# Shaping a minibinder for a Plasmodium acetyltransferase

The binder covers a helical surface rich in aromatic side chains, along with neighbouring strands and a loop, on a putative GNAT-family N-acetyltransferase from Plasmodium. All structures and binding effects here come from computation, not observation.

Target sequence: MASYQYFSYIDLYKVNNVNLDPFTEVFNDKFYLRYIYKWPHMNIITKEIDDHTSGYILGKEEGFGQDYHGHVTALSIEEDSRRTGKGVDLMTEFEKITQIIHKGNFVDLFVRVSNNPAINMYKKLGYVINEEINNYYCGNESALDMRKYLDITNS

Starting 64-residue binder: SMSPEEIMEFAKEMFERGLEAFKDDPFMSKYPAIETTLDYVSDKFPVSEDQLEEIREELLEMIQ

The two are predicted to dock like this:
């Protein structure tokens, strides 16, 4: 039985990749620390009964007025935990936080155009493709911008 | 005690290393890589917010 907690600085070493060189390790750490510091209540980590990490979602709130929304920056599920519904659960919780706490108008995300499993999952969750952004990722792969509008009038 | 020009060149070098290191990373896109580079610079050097903004603008030009 998994538990869901806010991702904090003490969880950082649980998500680090093995065998990173010193530069890559520091660069990666600063990426995660920025989210933990700036949006402490929009980052969620899943922990199993034995306290190991099985997945996480990293995100932020951004924009103004009708453009105010939640943005999912990273969704990661441990290989052994894939197909257990944790990706859906993390996305659903992020949507609730955006909708109920922040009153954001939508949730958006970028996903590699080659990542068909993720694209299909987002479509099943009600996300629609808004546009394609050329050369978005560091290796120049394009992204799909996908969005799901939220009903914030019934909160 | 690096000059502003030396700090700018350091930032560009770190950003280019980040782009290569994370070219296949599923989450590290060019915009988060810019912000991460700025965090790296501000952690290493005593820079003002104005200096960081100048560096951000330069890195944004590099990906245009």
């Amino acid at each position: 039985m998994a538990s869901y907690q806010y991702f904090s600085y003490i969880d950082l070493y649980k998500v680090n990749n093995v065998n990173l060189d010193p530069f890559t390790e520091v660069f990666n750490d600063k990426f995660y620390l920025r989210y933990i510091y700036k949006w402490p209540h929009m980052n969620i980590i899943t922990k199993e009964i034995d306290d190991h990490t099985s997945g996480y979602i990293l995100g932020k709130e951004e924009g103004f007025g009708q453009d105010y929304h939640g943005h999912v920056t990273a969704l990661s599920i441990e290989e052994d935990s894939r197909r257990t519904g944790k990706g859906v659960d993390l996305m659903t919780e992020f949507e609730k936080i955006t909708q109920i706490i922040h009153k954001g108008n939508f949730v958006d995300l970028f996903v590699r155009v080659s990542n068909n499993p993720a694209i299909n999952m987002y479509k099943k969750l009600g996300y629609v493709i808004n546009e394609e952004i050329n050369n978005y990722y560091c290796g120049n792969e394009s992204a799909l911008d996908m969005r799901k509008y939220l009903d914030i009038t019934n909160s | 005690s690096m000059s502003p020009e030396e700090i700018m060149e350091f930032a560009k070098e770190m950003f280019e290393r980040g782009l290569e290191a994370f070219k296949d990373d599923p989450f590290m896109s060019k915009y988060p890589a810019i912000e991460t580079t700025l965090d790296y610079v501000s952690d290493k050097f005593p820079v003002s917010e104005d200096q960081l903004e100048e560096i951000r603008e330069e890195l944004l030009e590099m990906i245009q």

Each trial makes one or more swaps in the working design, the best so far, and is compared with it.

## Along the second helix

Does the binder gain or lose affinity with Arg17→Lys and Tyr40→Leu, where the first-helix arginine rests on target Phe23 and the second-helix tyrosine on target Val26?

It is predicted to gain, and both swaps carry forward. Lys17 still touches Phe23, while Leu40 meets target Phe27 and Lys30. Leucine may fit there more easily than a bulky ring, but this trial cannot divide the credit.

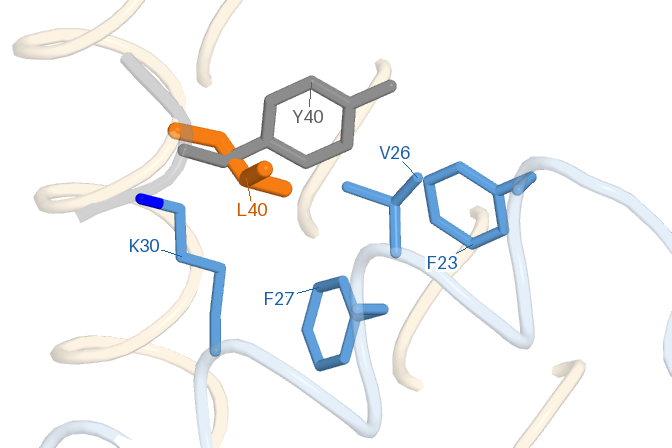
Tyr40→Leu beside target Phe23, Val26, Phe27 and Lys30, with the old side chain gray, the new one orange and target residues blue. These views use one predicted model apiece and draw its polar contacts as dashes; the text follows the consensus of the predictions, so the two can differ.

Is binding preserved with Pro32→Asp, at a second-helix position that leans on target Phe31?

Preserved and greatly improved, by prediction, so Asp32 stays. It keeps the Phe31 contact and hydrogen-bonds to target Tyr35, which proline's side chain cannot do. That may help, although binder Ser29 loses its hydrogen bond to target Tyr136 and binder Asp39 its salt bridge to target Arg34.

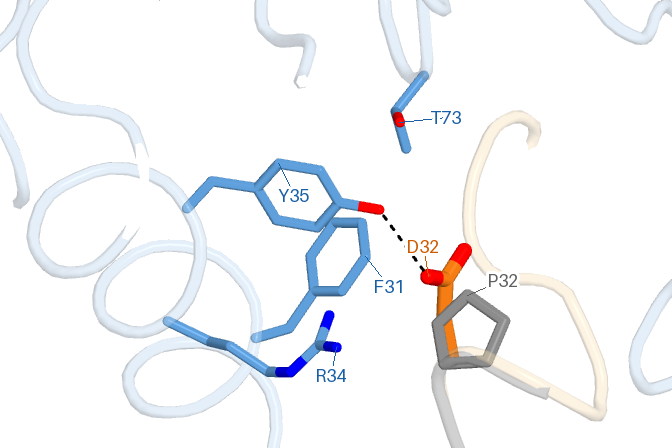
Pro32→Asp with target Phe31, Arg34, Tyr35 and Thr73.

Is Glu35→Gly, replacing a side chain that lies against target Arg34, an upgrade?

No, it is a predicted downgrade, and Glu35 remains. Glycine hardly reaches Arg34, and its flexibility may also loosen the helix.

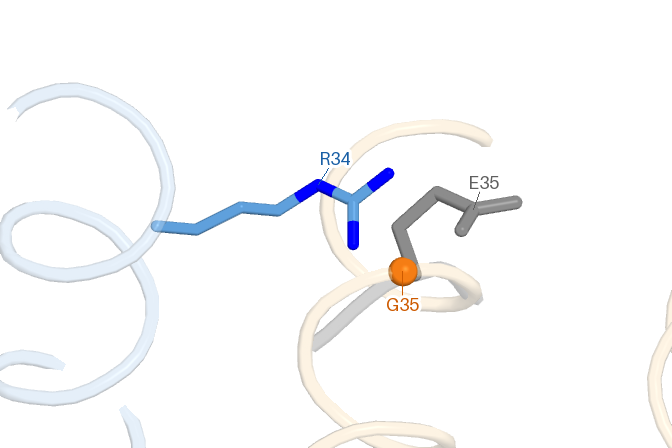
Glu35→Gly beside target Arg34.

## Across both helices and the connecting loop

What affinity change is expected from Phe22→Val, where the first-helix ring spans target Thr24, Phe27, Asn28 and Cys138?

A decrease, so Phe22 stays. Valine retains Phe27 and Cys138 but misses Thr24 and Asn28. It is probably too small to cover this patch.

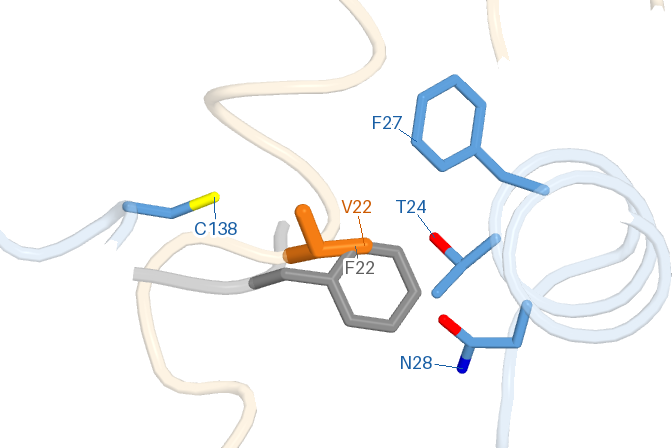
Phe22→Val among target Thr24, Phe27, Asn28 and Cys138.

Is there any benefit from Lys17→Arg and Leu40→Ala, with the lysine on target Phe23 and the leucine on target Phe27 and Lys30?

The prediction is neither benefit nor harm, and the working design stands. Arg17 touches Phe23, Ala40 keeps only Lys30, and binder Met14 now reaches target Phe27. Since this pair does about as well, the first trial's gain may owe more to removing tyrosine than to adding leucine.

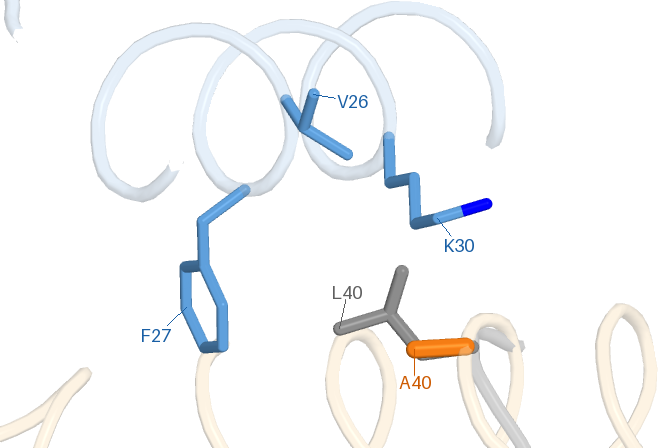
Leu40→Ala near target Val26, Phe27 and Lys30.

How do Phe22→Leu and Pro26→Tyr affect the favourability of binding, given that the ring covers target Thr24, Phe27, Asn28 and Cys138, while the loop proline only grazes target Arg112 and Tyr137?

Computed favourability falls sharply, and neither swap is kept. Leu22 loses Thr24 and Asn28. Tyr26 lies against Arg112, bonds to it through the backbone, and hydrogen-bonds to target Asn115. Lost ring coverage or a less rigid loop could outweigh those additions.

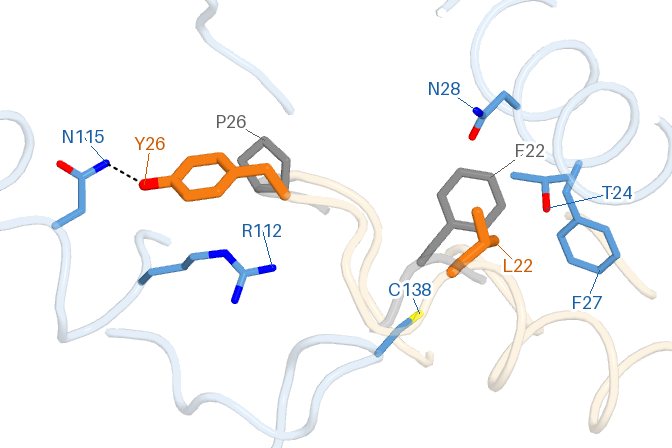
Phe22→Leu and Pro26→Tyr with target Thr24, Phe27, Asn28, Arg112, Asn115 and Cys138.

Does Phe22→Tyr, adding a hydroxyl to the ring on target Thr24, Phe27, Asn28 and Cys138, raise or lower affinity?

It lowers predicted affinity steeply and is dropped. Tyrosine keeps those neighbours and adds hydrogen bonds to Thr24 and Asn28, so the contacts do not explain the loss. Perhaps the hydroxyl is costly to bury or crowds the site.

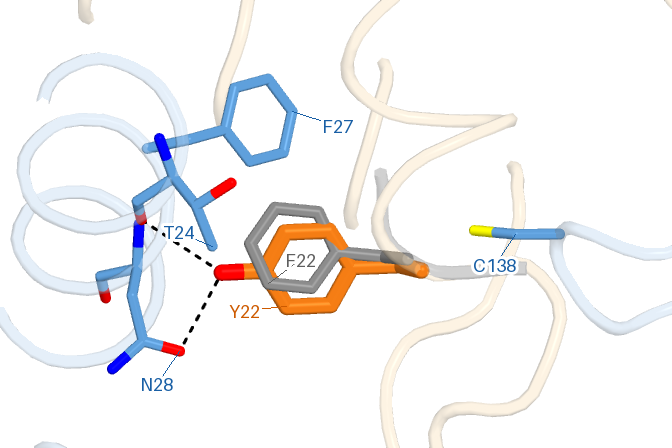
Phe22→Tyr among target Thr24, Phe27, Asn28 and Cys138.

Does binding hold up under Phe27→Leu, at the binder loop residue seated on target Ala74, Leu75 and Ser76?

No, modelled binding is much reduced, and the phenylalanine stays. Leucine touches only Ala74, suggesting that this strand surface needs a ring's reach and flat face.

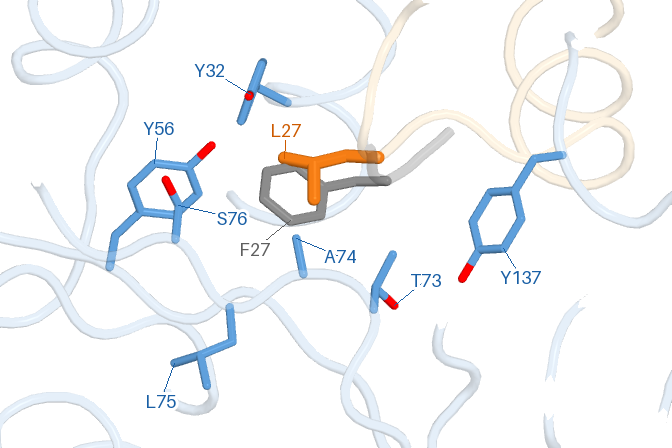
Binder Phe27→Leu with target Tyr32, Tyr56, Thr73, Ala74, Leu75, Ser76 and Tyr137.

Is Leu19→Met, where the first helix meets target Cys138, a step up?

It is a predicted sideways move, so Leu19 remains. Methionine also rests on Cys138, and either nonpolar side chain seems adequate.

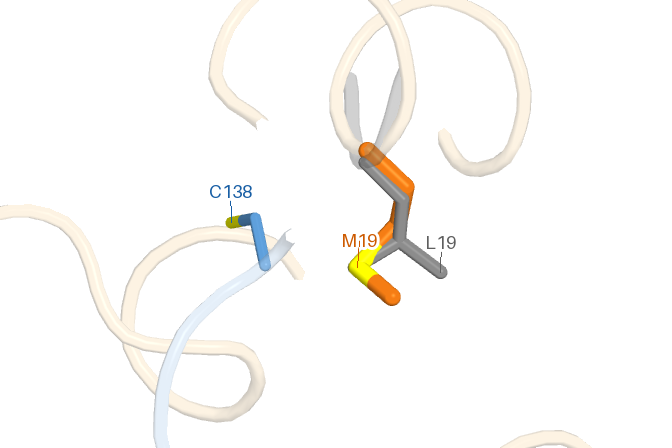
Leu19→Met beside target Cys138.

What should happen to affinity when Phe22→Ile replaces the ring over target Thr24, Phe27, Asn28 and Cys138?

A decrease is expected, and the swap is discarded. Like valine, isoleucine keeps only Phe27 and Cys138, and binder Lys23 loses its backbone bonds to target Arg112 and Gly139. Greasiness alone apparently cannot replace the ring's shape.

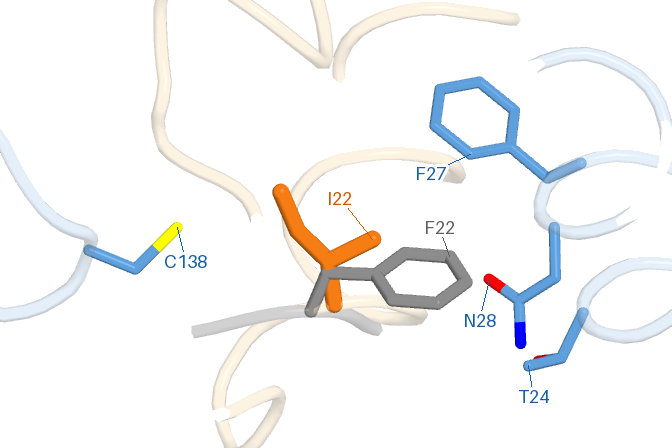
Phe22→Ile among target Thr24, Phe27, Asn28 and Cys138.

Does anything come of Lys23→Ala and Asp25→Glu, in a loop where both residues make backbone hydrogen bonds to target Arg112 and the lysine also pairs with target Gly139?

The pair is a predicted liability and is left behind. Glu25 keeps its bond and binder Pro26 gains one to Arg112, but Ala23 merely brushes target Cys138 and Gly139. The loop may have shifted, and either swap could be responsible.

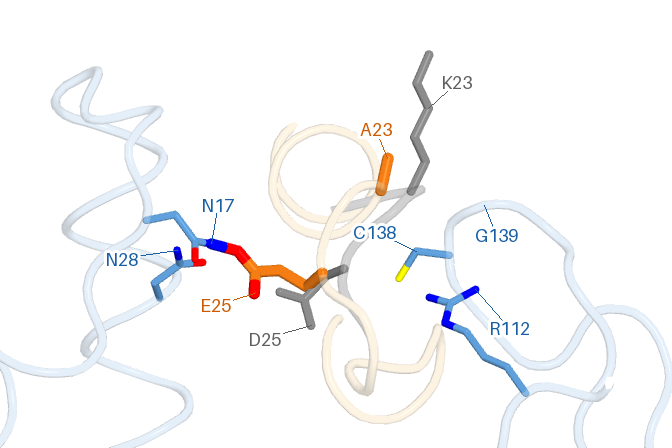
Lys23→Ala and Asp25→Glu with target Asn17, Asn28, Arg112, Cys138 and Gly139.

## Around target Arg34

How does binding favourability respond to Glu35→Gln, which removes a charge lying against target Arg34?

It goes up in the model, and Gln35 joins the working design. Glutamine keeps the contact, while binder Asp39 regains its salt bridge to Arg34 and touches target Lys30. Together with the glycine result, this suggests that side-chain length matters more here than charge. Binder Asp32 loses its bond to target Tyr35, so that bond may not be the whole reason aspartate helped.

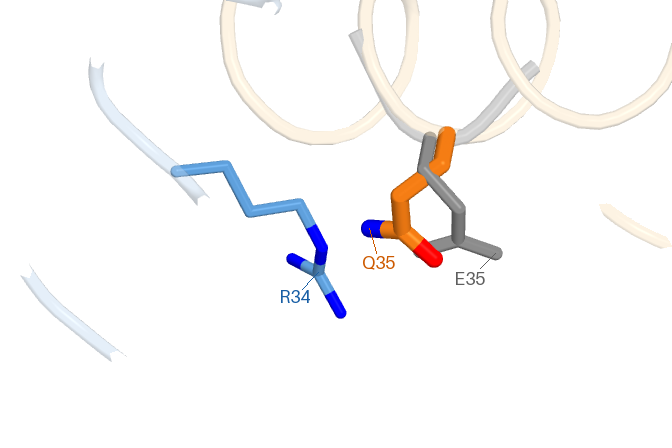
Glu35→Gln beside target Arg34.

## The loop and its flanking helices

Is affinity won or lost with Phe27→Tyr and Met28→Glu, where the binder's ring sits on target Ala74, Leu75 and Ser76 and its methionine on target Phe27 and Phe31?

A great deal is lost in the prediction, and both are dropped. Tyr27 keeps the ring's contacts and hydrogen-bonds to Leu75's backbone, while Glu28 retains only Phe31. A charge placed among aromatic rings is a plausible cause, though the hydroxyl may also cost something.

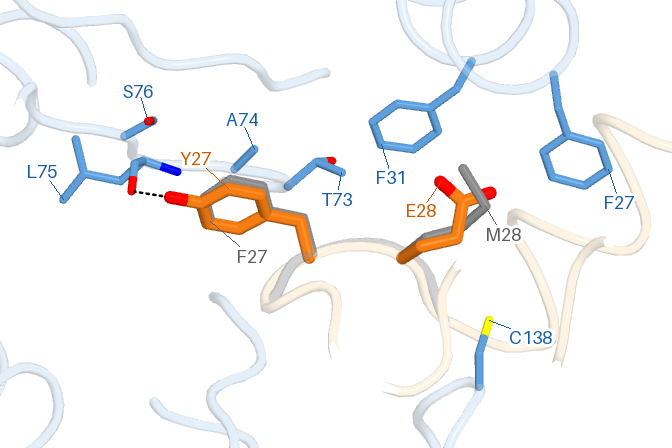
Binder Phe27→Tyr and Met28→Glu with target Phe27, Phe31, Thr73, Ala74, Leu75, Ser76 and Cys138.

Does binding survive Gly18→Ile and Pro26→Asp, when the first-helix glycine scarcely meets target Phe23 and Phe27, and the proline only skims target Arg112 and Tyr137?

Predicted binding is greatly reduced, so neither carries forward. Ile18 reaches target Phe27, but binder Ala33 loses contact with it, and Asp26 forms no salt bridge to Arg112. Added bulk may push the helices out of place, or the loop may need proline's stiffness.

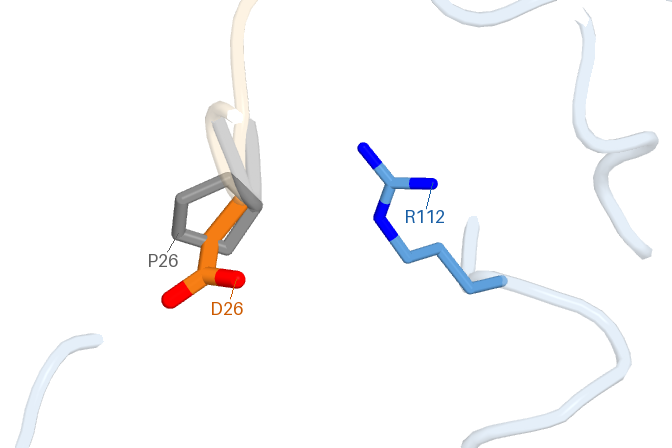
Pro26→Asp near target Arg112.

Do Phe22→Leu and Asp43→Lys improve on a design whose ring covers target Thr24, Phe27 and Asn28 and whose second-helix aspartate salt-bridges target Lys30?

No, they make a large predicted downgrade and are set aside. Leu22 touches Thr24, Phe27 and Cys138 but misses Asn28, and Lys43 puts a positive charge near Lys30. Repulsion and the missing ring probably both contribute.

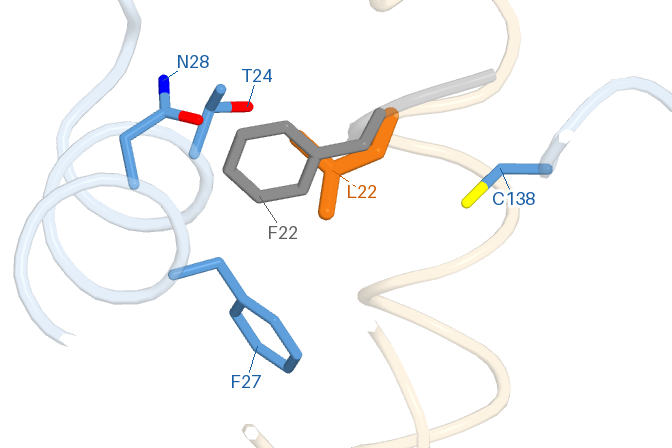
Phe22→Leu among target Thr24, Phe27, Asn28 and Cys138.

What is the expected effect of Leu40→His and Asp43→Glu, with the leucine against target Phe27 and Lys30 and the aspartate paired with that lysine?

A large decrease in affinity, leaving the working design unchanged. Glu43 preserves the salt bridge, while His40 trades leucine's partners for target Val26, the residue tyrosine once touched. A polar ring may fit poorly here, though the longer acid cannot be cleared of blame.

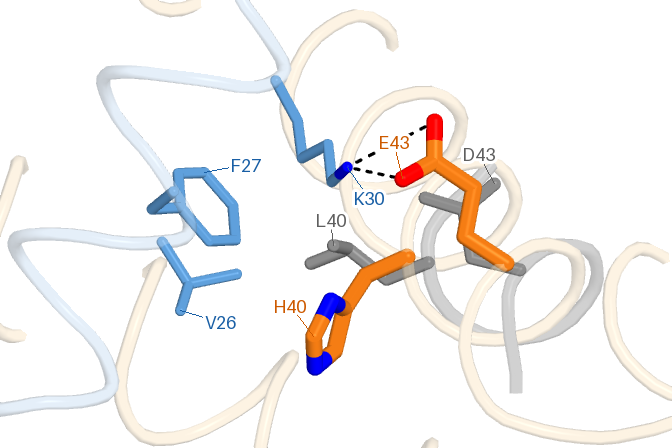
Leu40→His and Asp43→Glu with target Val26, Phe27 and Lys30.

Do Ala21→Val and Asp25→Leu offer any benefit, where the first-helix alanine lies just shy of target Phe23 and Thr24 and the loop aspartate's backbone bonds to target Arg112?

None: they are a severe predicted liability and are not kept. Val21 presses on target Phe23, Thr24 and Phe27, but binder Phe22 loses Thr24 and Asn28, and Leu25 lacks the Arg112 bond. Valine may displace the neighbouring ring, or leucine may unsettle the loop.

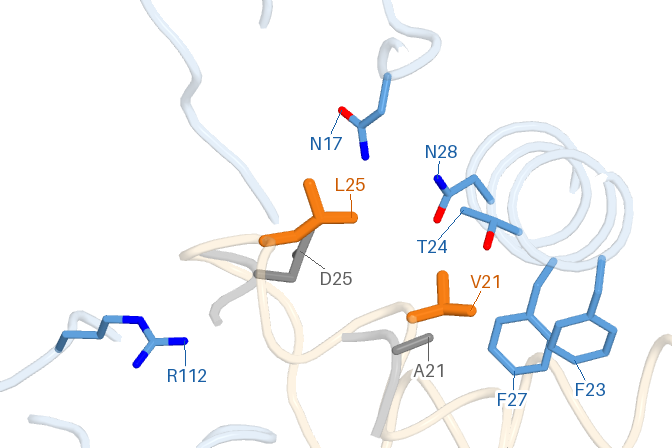
Ala21→Val and Asp25→Leu with target Asn17, Phe23, Thr24, Phe27, Asn28 and Arg112.

## The whole interface

The best design carries Arg17→Lys, Pro32→Asp, Glu35→Gln and Tyr40→Leu. It is predicted to bind far better than the start, with a confidently modelled interface.

Final sequence: SMSPEEIMEFAKEMFEKGLEAFKDDPFMSKYDAIQTTLDLVSDKFPVSEDQLEEIREELLEMIQ

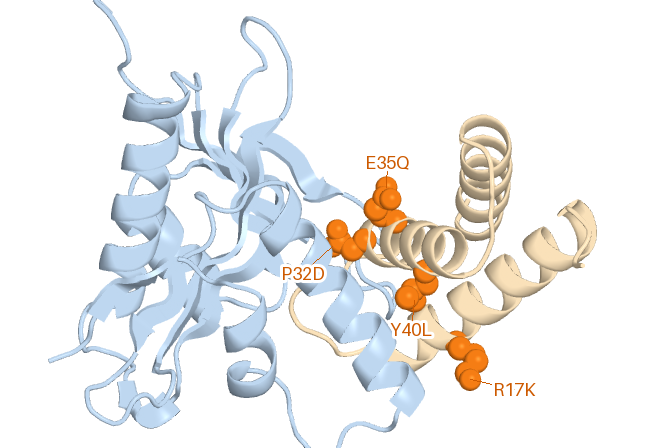
The final complex, with the target pale blue, the binder pale orange and the side chains that differ from the start as orange spheres.

The predictions favor phenylalanine at binder position 22, over target Thr24, Phe27 and Asn28, and at position 27, over target Ala74 to Ser76. Nonpolar Met28 and either leucine or methionine at 19 accompany them. The binder's loop appears best left intact, bonded through its backbone to target Arg112 and Gly139.

On the binder's second helix, they favor aspartate at 32, glutamine at 35, a nonpolar, nonaromatic residue at 40, and aspartates at 39 and 43 facing target Arg34 and Lys30.

They disfavor smaller side chains at binder positions 22 and 27, tyrosine at 22 and glycine at 35. Evidence from paired swaps also warns, less firmly, against bulk at 18 or 21, replacing Pro26, charge at 28 and a positive residue at 43.